Engineer: The target is a PD(D/E)XK endonuclease domain-containing protein from an Acidobacteriota bacterium.

Target sequence: MTTRDFKLWGKFGARRMKGINFHPKRCGEIAELAFSFKACGMGFVVSKPYGDSAAYDFVVGAKKHLRRVQVKSTSSPGFGRYNVGAQHFHGRGAHAYTREEIDFVVAYIVPRNIWYVVPIKALLKKKHMQLYPDGSRWGGKYEKYCEAWHLLA

Starting minibinder: DDDDEEEAELFSVAERAIQILASGDPGGRIDELRRQLVRLSRFTRRLARRGGRRRRERAKTLLRLLKSLRRIIRRVDAEPDRS

Predicted complex (target, then binder):
Amino acid sequence: MTTRDFKLWGKFGARRMKGINFHPKRCGEIAELAFSFKACGMGFVVSKPYGDSAAYDFVVGAKKHLRRVQVKSTSSPGFGRYNVGAQHFHGRGAHAYTREEIDFVVAYIVPRNIWYVVPIKALLKKKHMQLYPDGSRWGGKYEKYCEAWHLLA
Amino acid sequence: DDDDEEEAELFSVAERAIQILASGDPGGRIDELRRQLVRLSRFTRRLARRGGRRRRERAKTLLRLLKSLRRIIRRVDAEPDRS
């Protein structure tokens, strides 16, 4: 079996995702795995923190840098856009991430197989982000981060 | 490097298979997914044996991720049928 066979199989599966209902509880678990495959395929070293106390899911290594990454996902559009949460719970409720906690939020739009690589500087005091992979009449704040994997380098 | 492109394509194919598992109703594709993941694992081991140290380390990572994916498939396959 060749790489071409795997490529054709993957293409076939991708076509099926159109019109598919997505299982919300499953999407989050799968998104972390999908990130690991994607980042490793692009040449990054992907590590997980020991235990469960860190504010991030992964540490991603490039030649000169280590980046703390939180992965978020969404599977449901609304009015031609996707809303992805960029918050976590501690203390008395939901809070935006800080520079002290993480370096990036990586957002996965499951039905579109599209990633946004968003530096924490762009999300300060934001609890969510609106993403427009199909375009927006007025543009979106985060569209320059679509597939911006070079920022993790 | 052709080997690097081939390896990246393998990761890309595996990523796309994961999206099928994220669906609420993968249909009759679970058995096909399982078979393709076994084939992908075998191919990855063969590719690692042909490559140098860097390729072998990345292949080990891919194989661990594929093992994790198979565990998810088993859980999905074991879920009660709900009509």
């Amino acid at each position: 079996m060749t790489t071409r066979d795997f490529k054709l199989w993957g293409k076939f599966g991708a076509r099926r995702m159109k019109g598919i209902n997505f299982h919300p509880k499953r999407c989050g678990e799968i998104a972390e795995l999908a990130f690991s495959f994607k980042a490793c395929g692009m040449g990054f070293v992907v590590s997980k923190p020991y235990g469960d106390s860190a504010a991030y899911d992964f540490v991603v290594g490039a030649k000169k840098h280590l980046r703390r990454v939180q992965v978020k996902s969404t599977s449901s559009p609304g009015f031609g856009r996707y809303n992805v949460g960029a918050q976590h719970f501690h203390g008395r409720g939901a809070h935006a991430y800080t520079r002290e906690e993480i370096d990036f939020v990586v957002a996965y739009i499951v039905p579109r197989n599209i990633w946004y690589v968003v530096p924490i500087k762009a999300l300060l005091k934001k609890k969510h982000m609106q993403l427009y992979p199909d375009g927006s009449r007025w543009g979106g704040k985060y569209e320059k981060y679509c597939e911006a994997w070079h920022l993790l380098a | 490097d052709d080997d690097d492109e081939e390896e990246a394509e393998l990761f890309s194919v595996a990523e796309r298979a994961i999206q099928i598992l994220a669906s609420g109703d993968p249909g009759g594709r679970i058995d096909e997914l399982r078979r393709q993941l076994v084939r992908l694992s075998r191919f990855t081991r063969r590719l690692a044996r042909r490559g140098g140290r860097r390729r072998r380390e990345r292949a080990k990572t891919l194989l661990r991720l594929l093992k994790s994916l198979r565990r998810i498939i088993r859980r999905v396959d074991a879920e009660p049928d709900r009509s």

Analyst: All the structures and outcomes we discuss are computed, and none is measured.

Engineer: What happens with A17K, in the binder's first helix?

Analyst: It is predicted to bind more weakly than the parent, our best design so far. Alanine rests against target W9, while lysine finds no stable partner. The binder shifts, its V76 leaves target R26, and its R75 ends up near that same positive residue. A long, charged side chain probably fits poorly where a methyl group meets an aromatic ring.

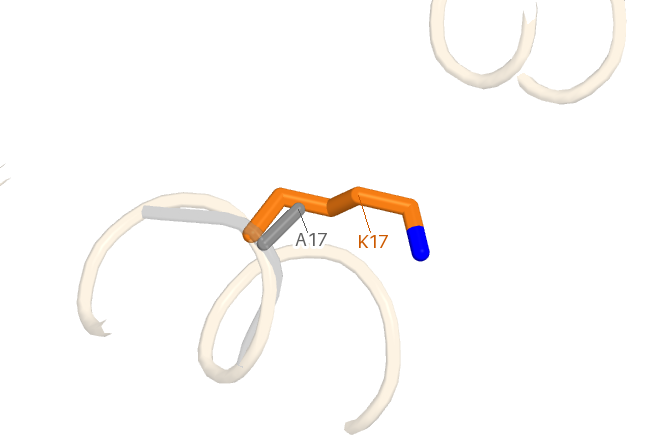
A17K, with no target residue near enough to draw; close-ups show the old side chain in gray, the new in orange and target residues in blue. Each close-up shows one of several predicted models, with close polar atoms joined by dashes; the text counts only contacts that most of the models share.

Engineer: And A14L, on the same helix?

Analyst: That change is predicted to be tolerated, with no real gain, so the parent stays. Both alanine and leucine lie against target F37. There seems to be room for a larger nonpolar group, but it reaches no additional partner.

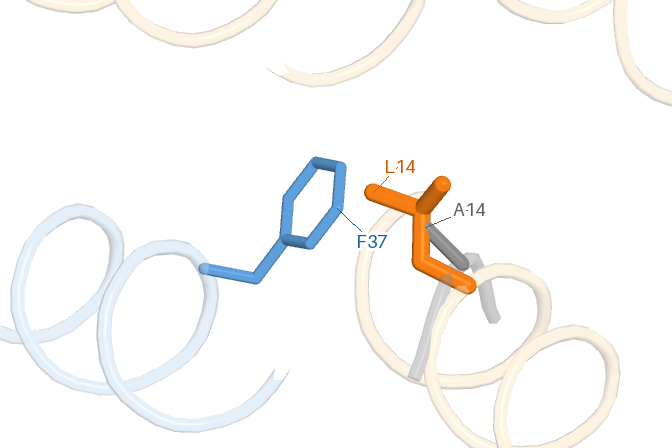
A14L beside target F37.

Engineer: What about L21Q, toward the end of that helix?

Analyst: Predicted affinity is much lower. Leucine only grazes target I30, yet with glutamine the complex has no reliable placement. So light a contact hardly explains the loss. Perhaps leucine also supports the binder's own fold, or a polar amide is unwelcome beside this hydrophobic surface.

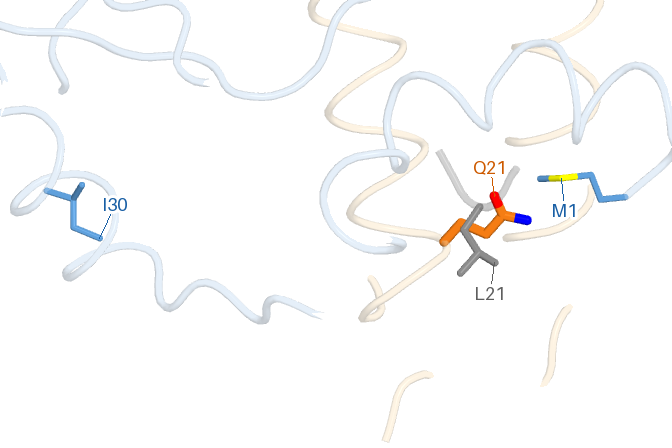
L21Q with target M1 and I30.

Engineer: How does R16P fare, with proline inside the first helix?

Analyst: It is predicted to be harmless, though no improvement. The arginine's contact with target G10 disappears, and proline has no lasting one. The binder moves, settling its L21 against target I30. Proline usually strains a helix, so the new contact may offset a cost. We keep arginine.

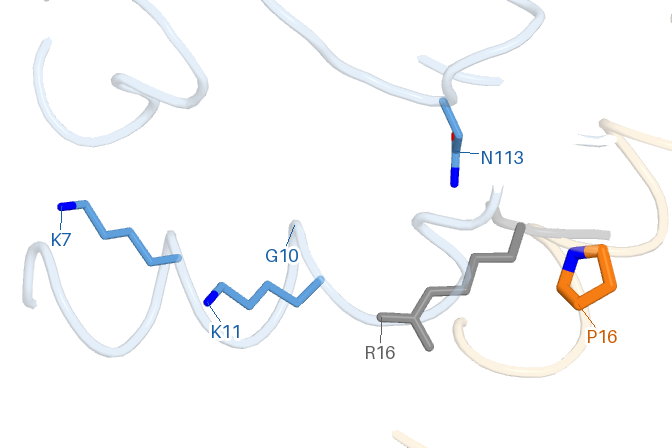
R16P with target K7, G10, K11 and N113.

Engineer: Over in the third helix, what does L65W do?

Analyst: This mutant is predicted to bind more weakly. Leucine sits against target L33, S36 and F37. Tryptophan keeps L33 and S36 and reaches C40 and V46, but gives up F37. As the binder shifts, its I18 loses target L33 and F37, and its E15 loses a salt bridge to target K38. The bulky ring probably pushes the first helix out of place.

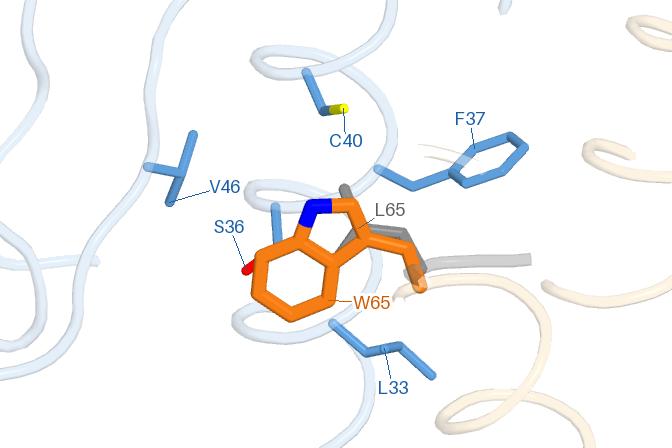
L65W among target L33, S36, F37, C40 and V46.

Engineer: Back on the first helix, what about Q19I?

Analyst: Predicted affinity is essentially unchanged, and the parent stands. Glutamine touches target M17 and N113 and hydrogen-bonds to Y108 and N113. Isoleucine cannot make those bonds, but it keeps M17 and adds target F22. Nonpolar contact apparently makes up for the lost polar ones.

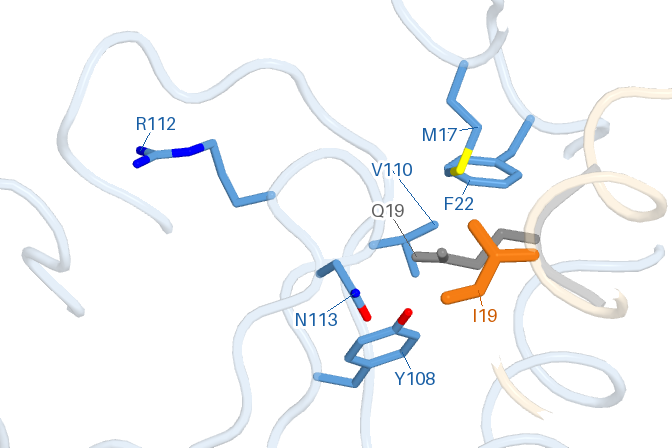
Q19I with target M17, F22, Y108, V110, R112 and N113.

Engineer: And next door, I18H?

Analyst: It is predicted to be severely damaging. Isoleucine nestles among target I30, L33, A34 and F37, a hydrophobic patch on a helix. With histidine, no dependable binding arrangement emerges. A polar ring is likely a poor match for that patch.

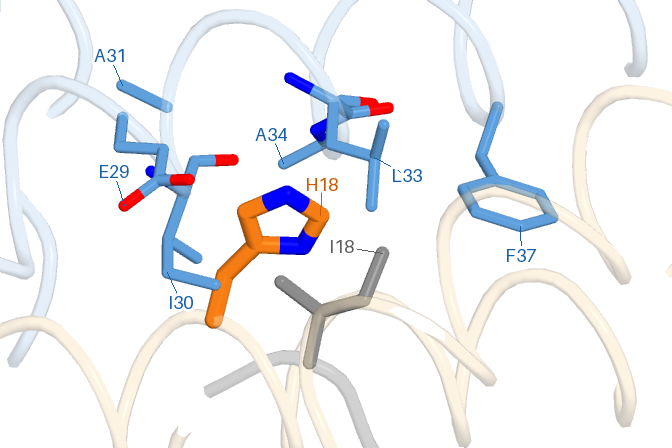
I18H laid onto the parent's pose, with target E29, I30, A31, L33, A34 and F37.

Engineer: What does I18Y do there?

Analyst: Here too, predicted affinity falls sharply. The placement is too uncertain to say what replaces isoleucine's contacts. Tyrosine offers plenty of nonpolar surface, but it is large, flat and tipped with a hydroxyl. Together with histidine, it suggests that this site prefers a compact aliphatic side chain.

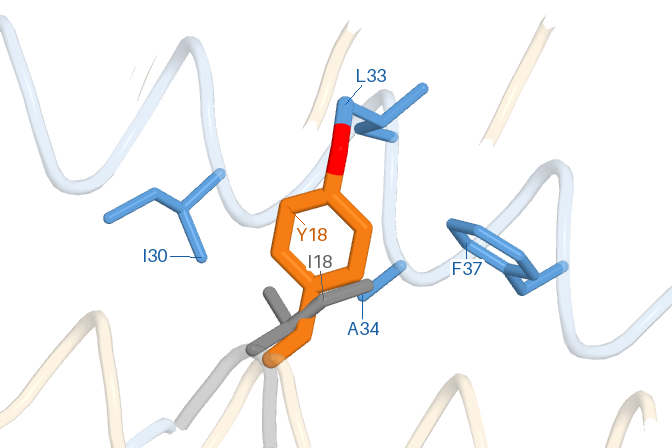
I18Y with target I30, L33, A34 and F37.

Engineer: What about G28A, in the loop after the first helix?

Analyst: It is predicted to bind much more tightly, and it becomes the parent. Neither glycine nor alanine makes a lasting contact with the target. The binder repositions, with its L62 gaining target C40 and its S68 gaining L33, while its I18 lets go of target L33 and F37. These exchanges don't clearly account for so large a gain. Alanine restricts the backbone more than glycine, so it may steady the loop and the helices it joins.

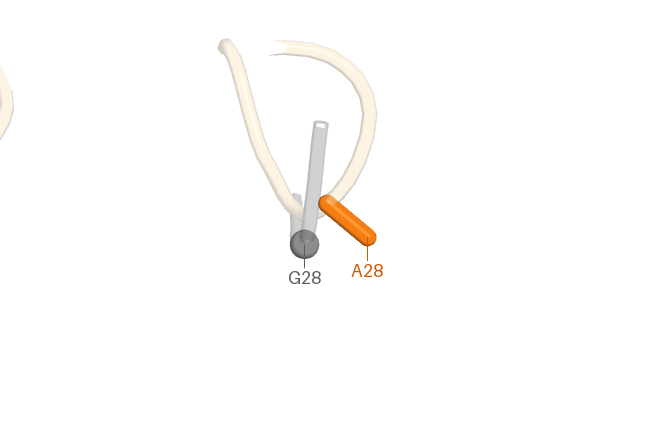
G28A, with no target residue within drawing range.

Engineer: With A28 in place, how does P26T do in the same loop?

Analyst: That change is predicted to be very harmful. Proline brushes target R26, and threonine holds on to nothing in the target. In the shifted complex, binder I18 regains target F37 but loses I30, and binder S68 loses target L33. Proline's rigid ring probably matters more for shaping the loop than for its faint contact.

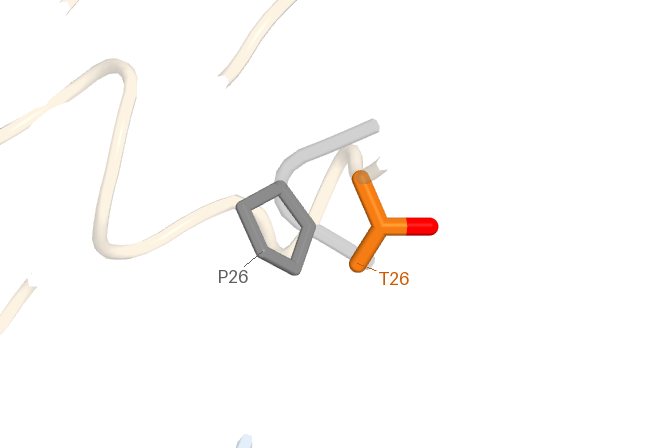
P26T, with no target residue close enough to appear.

Engineer: And its neighbor, D25M?

Analyst: Predicted affinity is far lower. Aspartate has no regular target partner in this parent, and methionine only skims target R16 and I20. The binder's E9, V13 and E15 pick up target T3, F6 and K38, but its I18, L62 and V76 lose target I30, C40 and R26, respectively. Aspartate often stabilizes turns by hydrogen-bonding to nearby backbone, which may be what is missing.

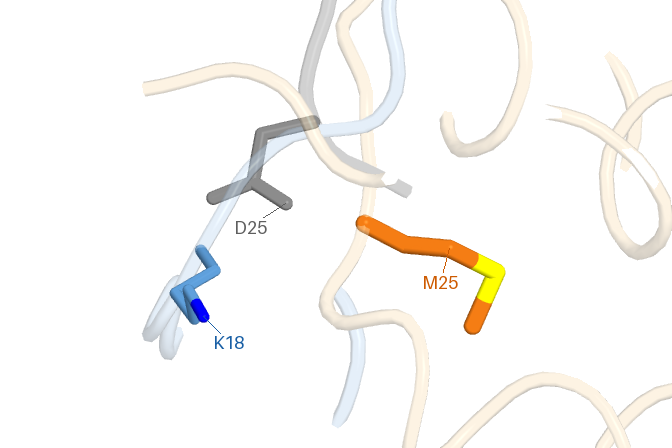
D25M near target K18.

Engineer: What happens with L65I in the third helix?

Analyst: The swap is predicted to be highly damaging. Leucine covers target L33, S36 and F37, whereas the isoleucine mutant has no trustworthy placement. The two are equally large and similarly hydrophobic, but isoleucine branches next to the backbone and suits helices less well. Since tryptophan also loses ground here, leucine's particular shape seems to matter.

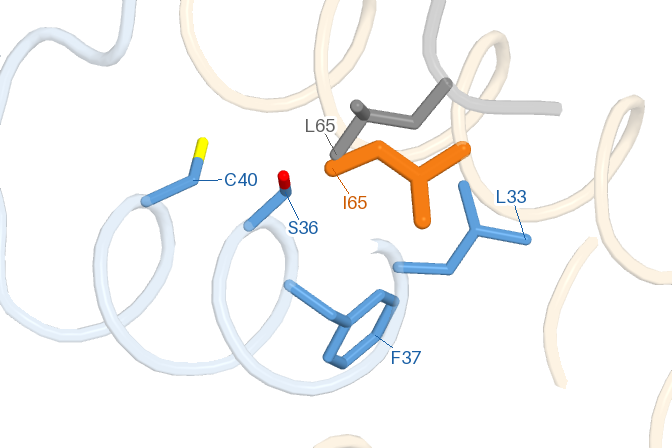
L65I with target L33, S36, F37 and C40.

Engineer: How about G24L, where the loop begins?

Analyst: It is predicted to be advantageous, so the parent now carries G28A+G24L. Glycine makes a backbone hydrogen bond with target N21, which gives way to a glancing contact between leucine and target F22. The binder resettles, bringing its A17 and I18 against target F37, while its F11 moves from target F37, C40 and G41 to M42. The benefit plausibly comes from this new seating of the first helix, more than from the leucine's own contact.

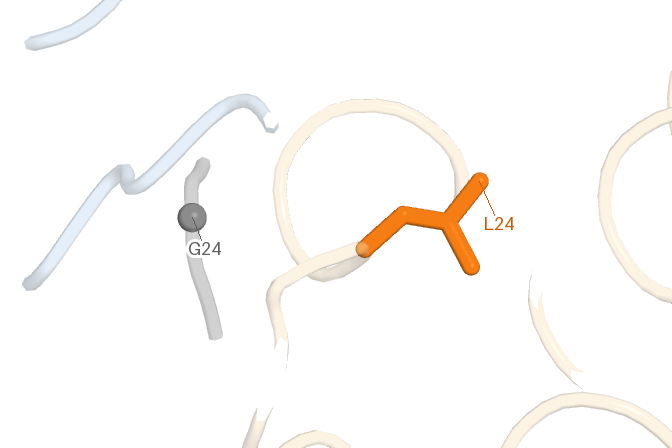
G24L, with no target residue near enough to be shown.

Engineer: On that parent, what does D25I do?

Analyst: It is predicted to bind far more weakly. Aspartate now lightly touches target G19 and N21. Isoleucine grazes target I30 instead, and the binder shifts. Such faint contacts explain little, but both hydrophobic replacements do badly, which suggests the loop needs aspartate's short, polar side chain.

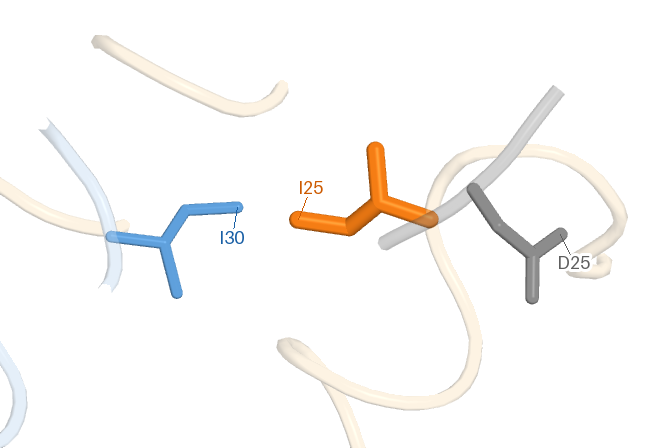
D25I beside target I30.

Engineer: And I30P, in the binder's second helix?

Analyst: This one is predicted to be tolerated, without benefit, and we keep isoleucine. Neither residue has a persistent target contact. The position lies at the start of the helix, where proline is often easily accommodated.

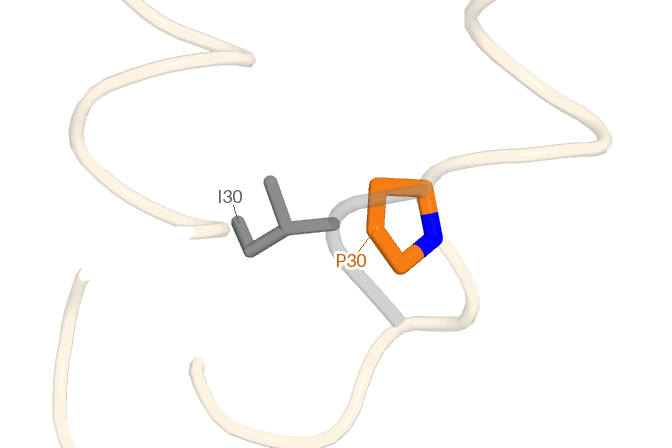
Binder I30P, with no target residue in drawing range.

Engineer: What about A22L, near the end of the first helix?

Analyst: Predicted affinity drops steeply. In this parent, alanine just brushes target M17 and I20, while leucine presses against target I30, Y108 and V110. The binder moves: its Q19 hydrogen-bonds to target Y108, and its F11 trades target M42 for C40 and G41. Binder A17 also loses target F37, and binder I18 loses K38. The larger side chain seems to win its own contacts by unseating the helix.

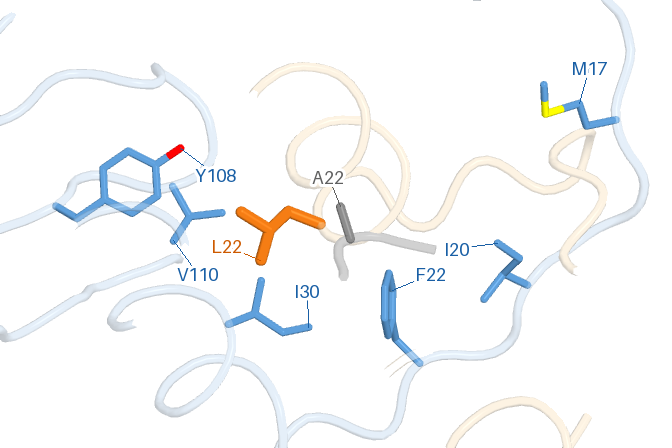
A22L among target M17, I20, F22, I30, Y108 and V110.

Engineer: How does I18E fare?

Analyst: It is predicted to be very harmful. Isoleucine now lies against target A34, F37 and K38, and with glutamate the complex cannot be placed with any certainty. Although the lysine might offer a salt bridge, burying a charge beside A34 and F37 is probably too costly. As with histidine and tyrosine, a polar group replaces a compact hydrocarbon.

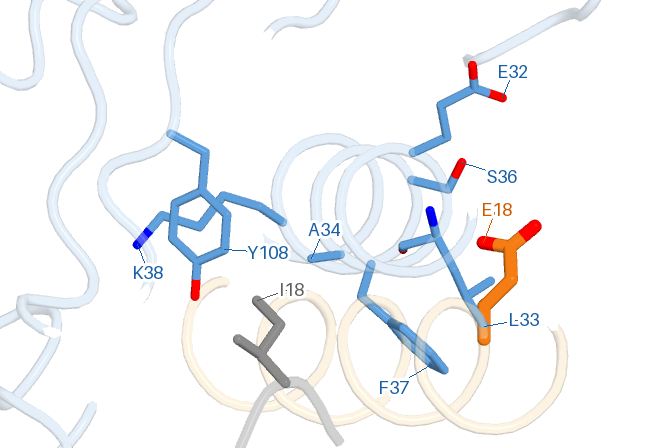
I18E laid onto the parent's pose, with target E32, L33, A34, S36, F37, K38 and Y108.

Engineer: And L21W, a turn further along?

Analyst: The mutant is predicted to bind more weakly. In this parent, leucine occupies the patch of target I30, L33, A34 and F37. Tryptophan keeps I30 and L33, trades A34 and F37 for E29, and hydrogen-bonds to the backbone of I30, while its own backbone bonds to target R26. The binder shifts and gains contacts through A8 and A22, but its third helix pays: R58 loses its hydrogen bond to target C40, L62 loses F37, and L65 loses L33. The ring is probably too big to let both helices sit well.

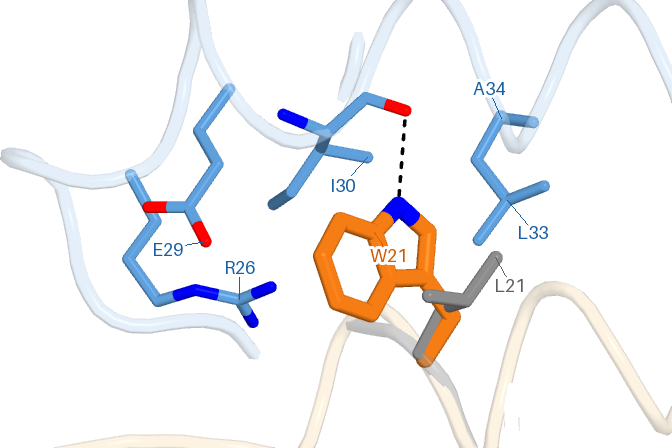
L21W with target R26, E29, I30, L33 and A34.

Engineer: Which design comes out best overall?

Analyst: The one with G24L+G28A, which is predicted to bind much more tightly than the start, with a confidently modelled interface.

Final sequence: DDDDEEEAELFSVAERAIQILASLDPGARIDELRRQLVRLSRFTRRLARRGGRRRRERAKTLLRLLKSLRRIIRRVDAEPDRS

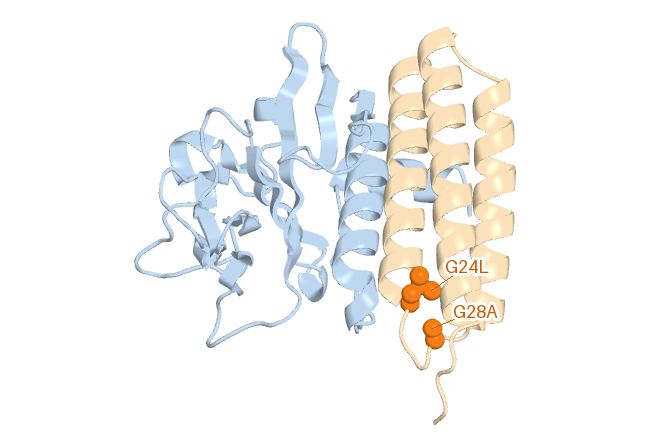
The final complex, with the target in pale blue, the binder in pale orange and the changed side chains as orange spheres.

Engineer: So what does this target want from a binder?

Analyst: The predictions favor nonpolar side chains from the binder's first and third helices, gathered around target L33 and F37. Binder A14, A17, I18, L21, L62, L65, L66 and L69 all meet F37. Isoleucine is favored at 18 and leucine at 21 and 65, while 17 and 22 do better as alanine than with the longer residues tried.

Around that core, the modelled binder pairs E15, R75 and E79 with target K38, E29 and R26 in salt bridges, and its R58 hydrogen-bonds to the backbone of target C40 and G41. No change tests these directly. Binder positions 14, 16, 19 and 30 each accept the one alternative tried.

The binder's loop matters despite scarcely touching the target: the predictions favor L24 and A28 over glycine, with D25 and P26 retained. They argue against polar or charged groups in the hydrophobic core, bulky rings at 18, 21 or 65, isoleucine at 65, and extra local contacts that come at the cost of dislodging either helix.